# Editing a nanobody against a Blastochloris head-tail adaptor protein

The target is a head-tail adaptor protein from Blastochloris, possibly a single domain of it: MTAAADLSTRLVIEAPHEVPDGAGGVTRTFVDAGRLWAKLAPLAMDARVIADSSLGVLTHRATVRARAELSTAHRLRLGARRFRIRAVRDAGRFLELLLEEERG

The starting binder is a nanobody, numbered sequentially along the chain: EVQLLESGGGLVQPGGSLRLSCAASGRTLSTYVVGWFRQAPGKGREFVATIYWESGTAYYGDSVKGRFTISRDNSKNTAYLQMNSLRAEDTAVYYCAAVTIGKPSLYSEKSYDYWGQGTQVTVSS

Here is the predicted structure of the unmutated complex.
């Protein structure tokens, strides 16, 4: 069972942001939209093998306090490490986020 | 629900300054983006500025870059638009708007869910 004190990792929330490209289209980037506290844990190897190919290769799970706006459109960052949110699961007072760490 | 109330509009001479306020109520804004739009007579709403509340990351329309500054004061649950070097073409009704983070097209009025009633700014000699 996750307690609030277990949420000890400070992650940056990145949100998608469109910027006009000057040619009638847009460039989509990710921008710093805020912070959250998470319990960040790597996934066991067998859990990674079960991952759906449409979700990519899941590498981590993050547990955060429940909040309505988080979705797979957002990303998370810990320093230089970047994580795509591949799934958001409702866990009562918390959300469980299934993450893929991006390689540069 | 988020409720927004603009204030600070008025009559000002060209070259002058004015600060608009957007007081929010209903909930804290940490997971929101707050923006300013304006509508001159006979025209559509034009994007002015937007700010990610928690991070302070801000963006501006081309017509106001370098002259306007968006900011917020979390303790007062209020966003501000500081308008300097005002010109006649800045005359408009200014609207405050808000939406949760995650909408990518923040320069489009269609992305925003909550709107204030507007405050008139008139720049006249």
């Amino acid at each position: 069972m996750t307690a609030a004190a277990d949420l000890s990792t400070r992650l940056v929330i990145e949100a998608p942001h469109e910027v006009p490209d000057g040619a009638g289209g847009v460039t989509r980037t990710f921008v710093d939209a805020g912070r959250l506290w998470a319990k960040l844990a790597p996934l066991a190897m067998d859990a990674r093998v079960i991952a759906d190919s449409s979700l990519g290769v899941l590498t981590h799970r993050a547990t955060v306090r429940a909040r309505a706006e988080l979705s797979t459109a957002h990303r998370l960052r810990l320093g230089a490490r970047r994580f795509r949110i591949r799934a958001v699961r409702d866990a009562g007072r918390f959300l469980e986020l299934l993450l893929e760490e991006e390689r540069g | 629900e988020v409720q927004l109330l603009e204030s600070g509009g008025g009559l000002v001479q060209p070259g002058g300054s004015l600060r608009l306020s957007c007081a929010a109520s209903g909930r804290t804004l940490s997971t929101y983006v707050v923006g300013w739009f304006r509508q001159a007579p006979g025209k559509g709403r034009e994007f002015v500025a937007t700010i990610y509340w928690e991070s302070g990351t801000a963006y501006y329309g081309d017509s106001v870059k370098g002259r306007f500054t968006i900011s917020r004061d979390n303790s007062k649950n209020t966003a501000y638009l500081q308008m300097n070097s005002l010109r006649a073409e800045d005359t408009a009704v200014y609207y405050c708007a808000a939406v949760t983070i995650g909408k990518p097209s923040l320069y489009s009025e269609k992305s925003y869910d909550y709107w204030g009633q507007g405050t008139q700014v008139t720049v006249s000699s």

Every structure and binding effect described here is inferred by computation, not observed.

## T31→I

In the starting design, our first reference, CDR1 residue T31 rests against E69 in a target loop. The T31→I form of the binder is predicted to grip the target far less tightly. It has no reliable docking arrangement, perhaps because a larger, wholly nonpolar side chain sits poorly beside a carboxylate.

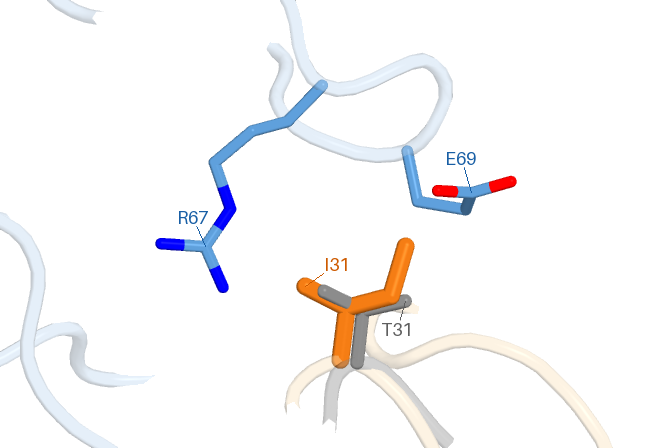
T31→I near target R67 and E69, with the old side chain gray, the new one orange and the target's residues blue. Dashes in these pictures mark polar contacts in a single prediction; a bond that most other predictions lack is treated as absent in the text.

## G102→I

G102, in CDR3, only grazes the target's A15, P16 and H74. The takeaway for G102→I is that predicted binding deteriorates sharply. No convincing complex emerges; a bulky, branched side chain may crowd the loop where it passes the target.

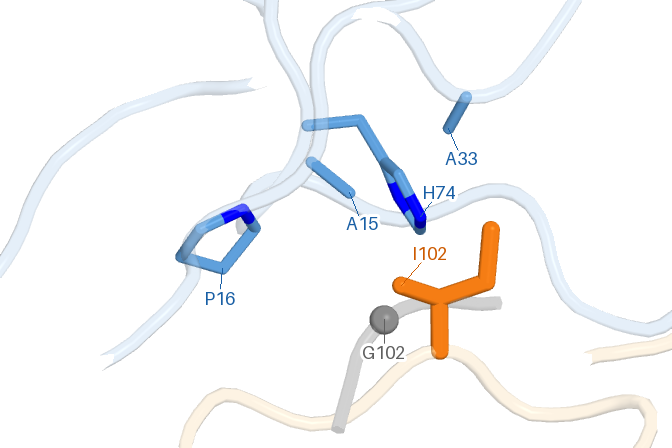
G102→I beside target A15, P16, A33 and H74.

## S55→G

S55, in CDR2, hydrogen-bonds to the backbone of target D32 and lies against D32 and A33. Modelled binding under S55→G is severely impaired. The binder's placement becomes uncertain, plausibly because glycine removes a hydroxyl suited to this strand and loosens the loop.

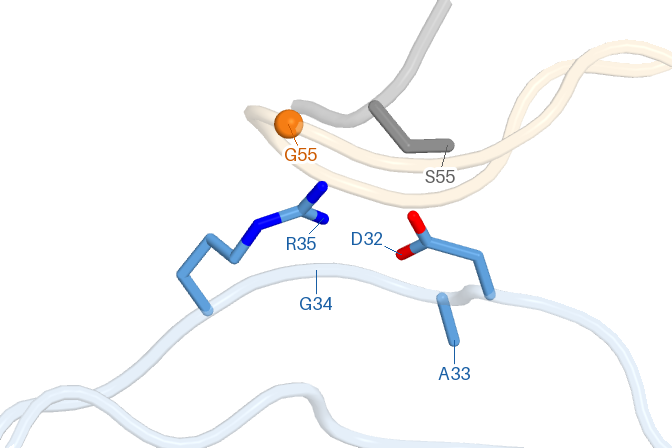
S55→G along target D32, A33, G34 and R35.

## P104→L

CDR3 residue P104 sits against target P16, E18 and R28, and forms a backbone-to-backbone hydrogen bond with E18. P104→L comes out as affinity-reducing in the prediction. Leucine keeps the same neighbours but loses the backbone bond, while binder Y52 gives up its hydrogen bond to target H17 and picks up A15. The larger side chain seems to nudge the binder out of register.

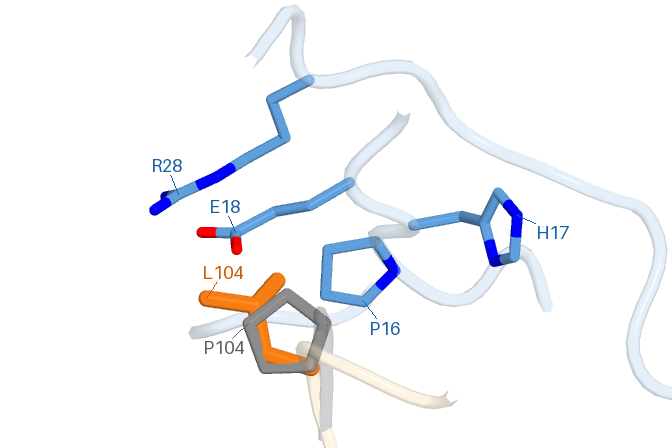
P104→L with target P16, H17, E18 and R28.

## T57→N

T57, in CDR2, hydrogen-bonds to the backbone of target D32. Binding-wise, the T57→N variant is predicted to be improved, and it becomes the reference. Asparagine keeps that bond, and binder Y52 now also packs against target H17. The amide may reach the strand in a way that lets CDR2 settle more snugly.

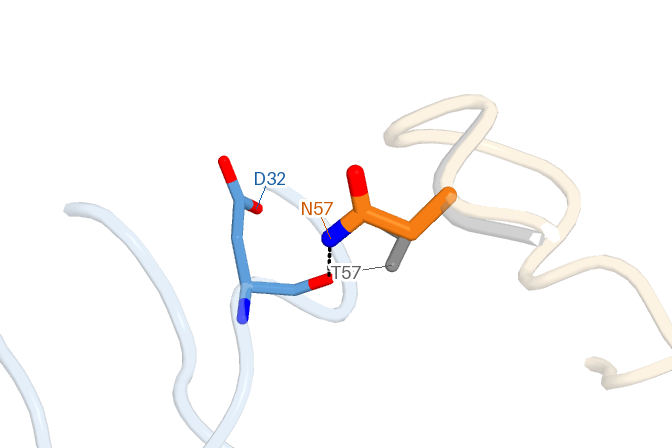
T57→N next to target D32.

## G102→S

Serine now replaces the binder glycine that skims target A15, P16 and H74. The predicted affinity of G102→S is well down. With no dependable complex to inspect, I can only suggest that, with its present neighbours, the loop accommodates even a small side chain poorly.

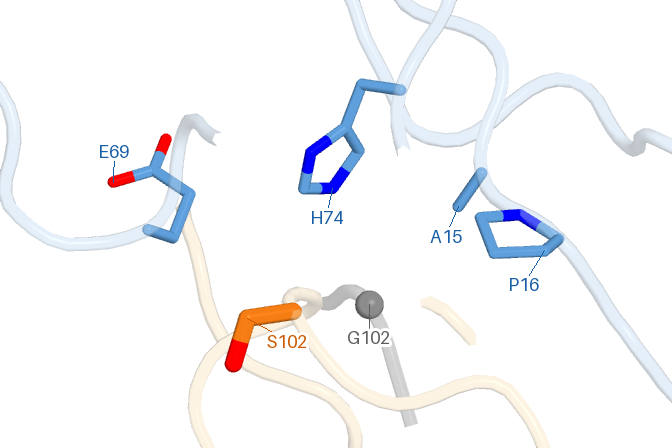
G102→S among target A15, P16, E69 and H74.

## T31→I + G102→S + S111→G

Binder T31 touches target E69, G102 lightly meets the surface around P16, and S111, in CDR3, makes no lasting target contact. This form is expected to hold the target much less tightly, and it finds no settled position. T31→I and G102→S are each damaging alone, so we learn little about S111→G.

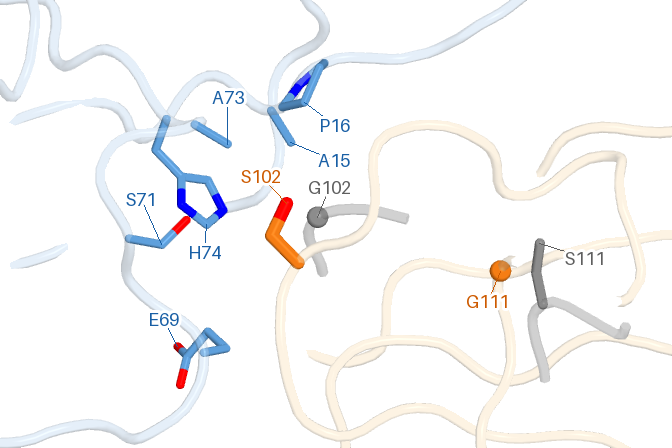
G102→S and S111→G, with target A15, P16, E69, S71, A73 and H74.

## T31→I + G102→A + P104→A

These edits alter binder T31 beside target E69, G102 near H74, and P104 against P16, E18 and R28. The upshot is a steep decline in computed binding. No trustworthy arrangement results, and since T31→I could account for that by itself, neither alanine can be judged.

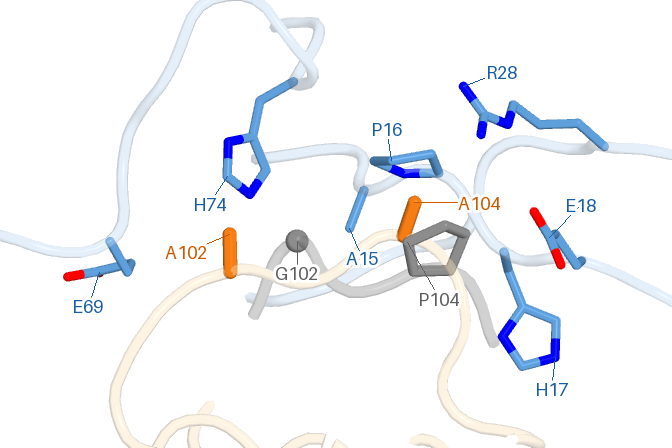
P104→A and G102→A, with target A15, P16, H17, E18, R28, E69 and H74.

## N57→K

The reference's N57 hydrogen-bonds to the backbone of target D32. Under N57→K, predicted binding is impaired. Lysine loses the bond and merely brushes D32. A positive charge near an aspartate looks attractive, but the useful partner here is the backbone, which a shorter polar side chain probably reaches better.

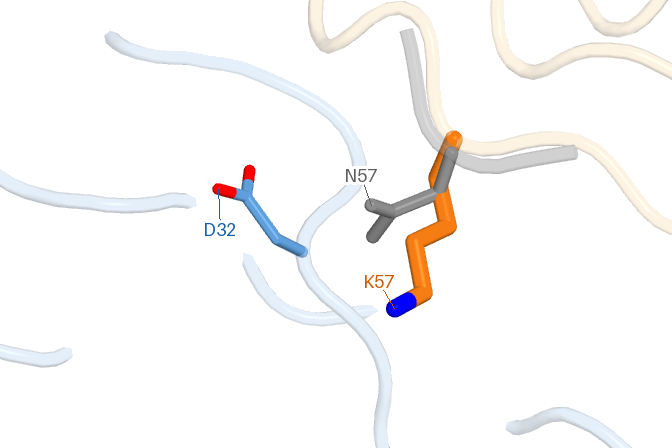
N57→K next to target D32.

## T31→I

Binder T31 still leans on target E69, and this edit is now made alone on the N57 background. The model classes it as strongly affinity-reducing. Again there is no reliable complex, so the gain in CDR2 does not appear to make isoleucine acceptable here.

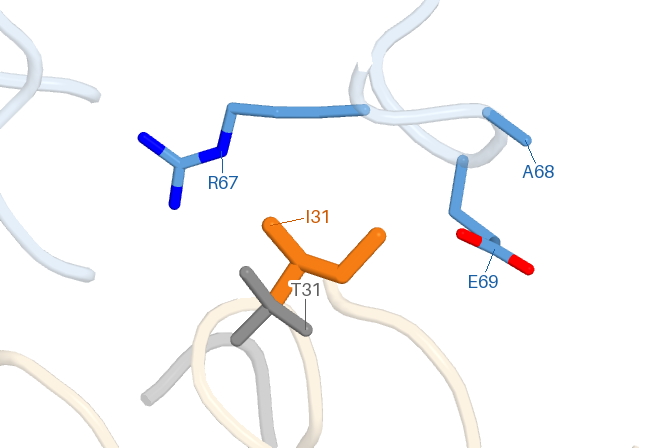
T31→I by target R67, A68 and E69.

## P104→N

Asparagine replaces the binder proline that contacts target P16, E18 and R28 and pairs with the E18 backbone. In binding terms, the P104→N variant is predicted to be much worse. Its docking is unresolved; a polar amide may be a poor substitute for a compact nonpolar group against P16.

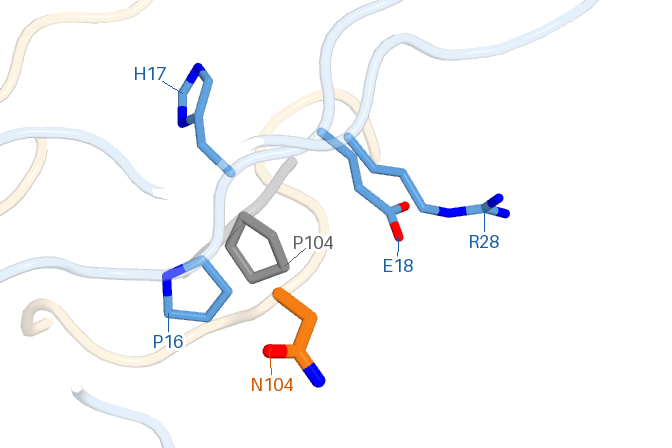
P104→N facing target P16, H17, E18 and R28.

## Y52→W + T100→L + I101→D

In CDR2, Y52 hydrogen-bonds to target H17 and packs against H17, V31 and A33. In CDR3, T100 touches target E69, while I101 nestles among I13, A33, E69 and H74, its backbone hydrogen-bonded to H74. Computed affinity for the combination falls heavily, with no credible placement. Losing the tyrosine hydroxyl or putting a charge on a partly nonpolar patch could each hurt, but the edits cannot be separated.

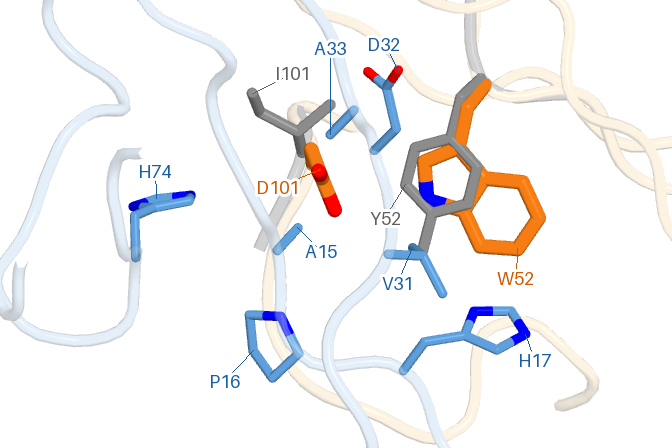
Y52→W and I101→D laid onto the reference's pose, with target A15, P16, H17, V31, D32, A33 and H74.

## Y52→L + I101→L + S105→T

Binder Y52 and I101 both pack against target A33 and hydrogen-bond to H17 and H74 respectively, while S105, in CDR3, hydrogen-bonds to target E18. This version is predicted to grip far more weakly. No stable arrangement is found. Leucine at 52 cannot supply the tyrosine's hydrogen bond, though the altered branching at 101 or 105 may matter too.

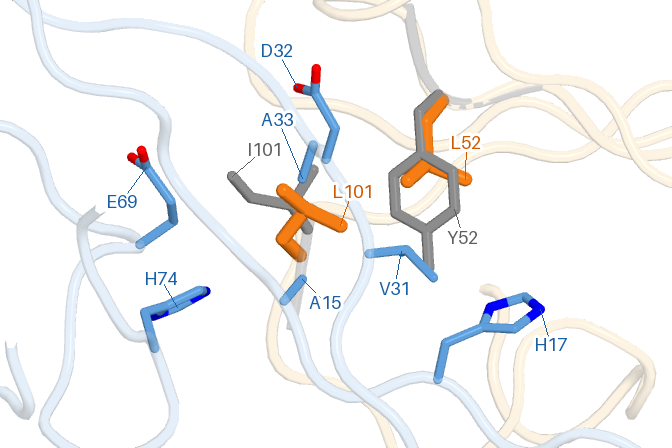
Y52→L and I101→L laid onto the reference's pose, with target A15, H17, V31, D32, A33, E69 and H74.

## S55→T + S105→T + L106→V

Binder S55 bonds to the backbone of target D32, S105 bonds to E18, and L106 only just reaches H17. The takeaway is that modelled binding deteriorates badly, leaving no clear docking position. All the edits introduce branching next to the backbone, which could crowd the contacts or strain the loops, but none is tested alone.

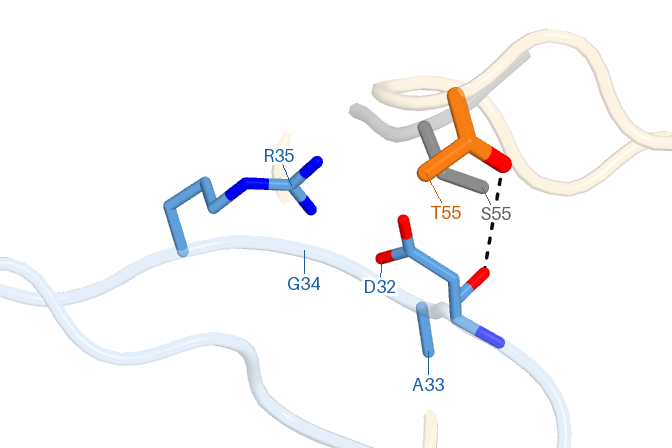
S55→T along target D32, A33, G34 and R35.

## I101→E

Binder I101 covers target I13 and A33 and also touches E69 and H74. Binding under I101→E is predicted to be greatly impaired. The model cannot place the binder with confidence, probably because a carboxylate suits neither the nonpolar patch nor the nearby E69.

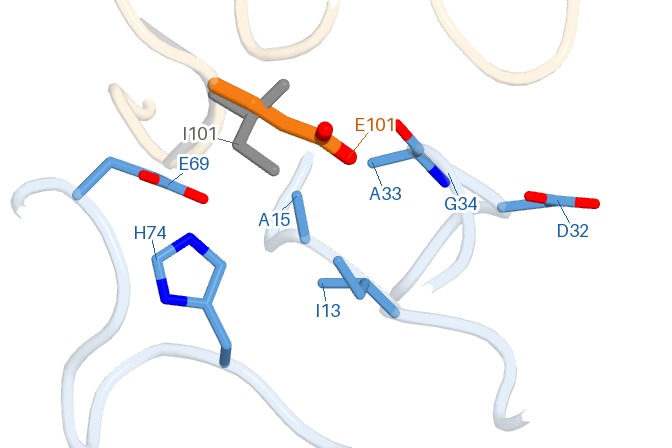
I101→E laid onto the reference's pose, with target I13, A15, D32, A33, G34, E69 and H74.

## G102→S + K103→S + S111→G

In CDR3, G102 grazes target A15, P16 and H74, K103 grazes P16, and S111 has no persistent contact. The prediction classes this combination as strongly affinity-enhancing, and it becomes the reference.

The edited residues themselves touch little: S102 brushes target E69 and H74, S103 brushes P16, and G111 still makes no steady contact. However, binder Y107 gains a hydrogen bond to target H17 and packs against H17 and V19, while P104 leaves R28. I read this as a reseating of CDR3. Since G102→S alone is damaging, its effect evidently depends on context, but no single edit can take the credit.

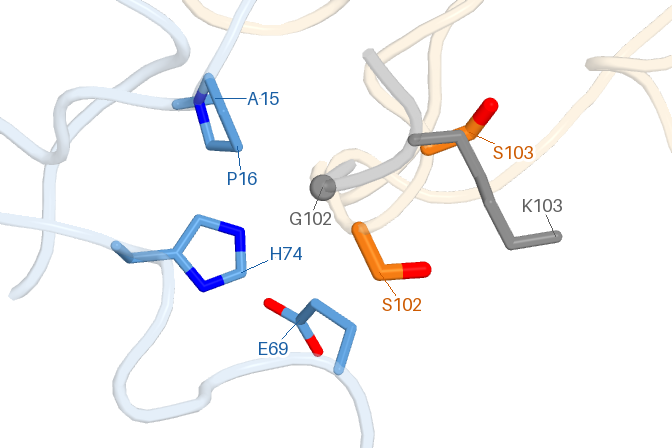
G102→S and K103→S near target A15, P16, E69 and H74.

## P104→A

In the new reference, P104 lies against target P16 and E18 and retains its backbone bond to E18. Binding-wise, the P104→A variant is predicted to be about unchanged, and the reference stays. Alanine preserves those contacts, and binder E54 gains a salt bridge to target R10 without evident benefit. On this background, a small nonpolar side chain seems sufficient.

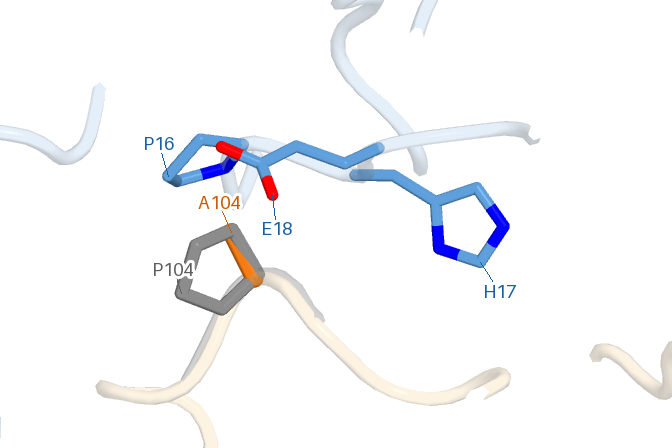
P104→A with target P16, H17 and E18.

## T31→V + Y52→W + S55→Y

Binder T31 meets target E69, Y52 engages H17, V31 and A33, and S55 sits against D32 and A33. Predicted affinity for this variant is sharply down, and no believable complex forms. Larger aromatics may overfill the space between CDR2 and the target strand, while valine removes the hydroxyl near E69; their shares are unknown.

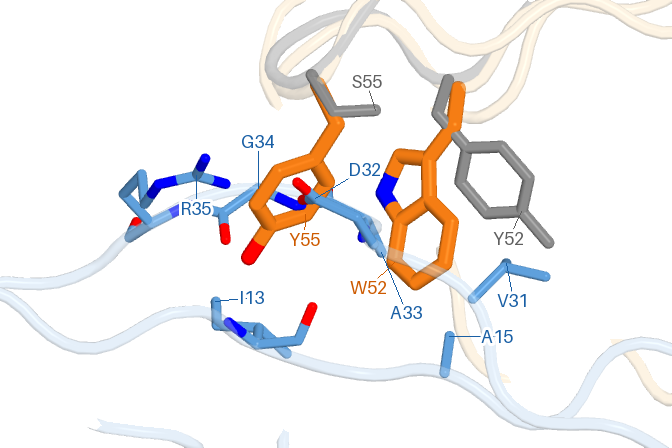
Y52→W and S55→Y laid onto the reference's pose, with target I13, A15, V31, D32, A33, G34 and R35.

## I101→T

Binder I101 now packs against target I13, A33 and E69, with its backbone bonded to H74. The I101→T form is predicted to grip less tightly. Threonine keeps A33 and a hydrogen bond to H74 but loses I13 and E69. Elsewhere, binder R27 and E54 form salt bridges to target E69 and R67, and Y52 reaches A15, while E54 stops packing on R35 and Y107 leaves V19. The new charge pairs apparently do not repay the lost packing.

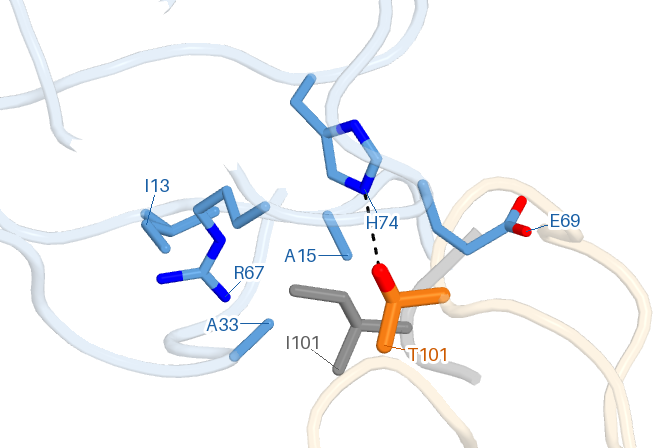
I101→T among target I13, A15, A33, R67, E69 and H74.

## What this target wants from a binder

The best design carries T57→N + G102→S + K103→S + S111→G and is predicted, with a confidently modelled interface, to bind far better than the start: EVQLLESGGGLVQPGGSLRLSCAASGRTLSTYVVGWFRQAPGKGREFVATIYWESGNAYYGDSVKGRFTISRDNSKNTAYLQMNSLRAEDTAVYYCAAVTISSPSLYSEKGYDYWGQGTQVTVSS

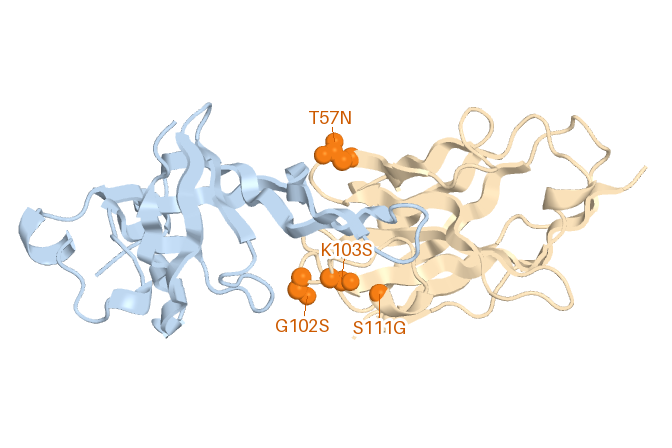
The final complex, with the target pale blue, the binder pale orange and the side chains that differ from the start as orange spheres.

Along the target's V31 to R35 strand, the predictions favor short polar side chains in CDR2 that hydrogen-bond to the backbone: serine at 55 and asparagine at 57 for D32. Binder E54 also bonds to the R35 backbone, and Y52 links this strand to H17, although neither is tested alone.

In CDR3, they favor nonpolar isoleucine at 101 over target I13 and A33, and compact proline or alanine at 104, preserving the backbone pairing with E18. Binder S105 bonds to E18, and Y107 lies along H17 to P20. Serines at 102 and 103 with glycine at 111 are favored as a set. Beside target E69, the best design keeps threonines at 31 and 100.

The predictions argue against isoleucine at 31 or 102, glycine at 55, lysine at 57, an acidic or smaller polar residue at 101, leucine or asparagine at 104, and serine at 102 by itself. Overall, they favor close packing and backbone hydrogen bonds over additional salt bridges.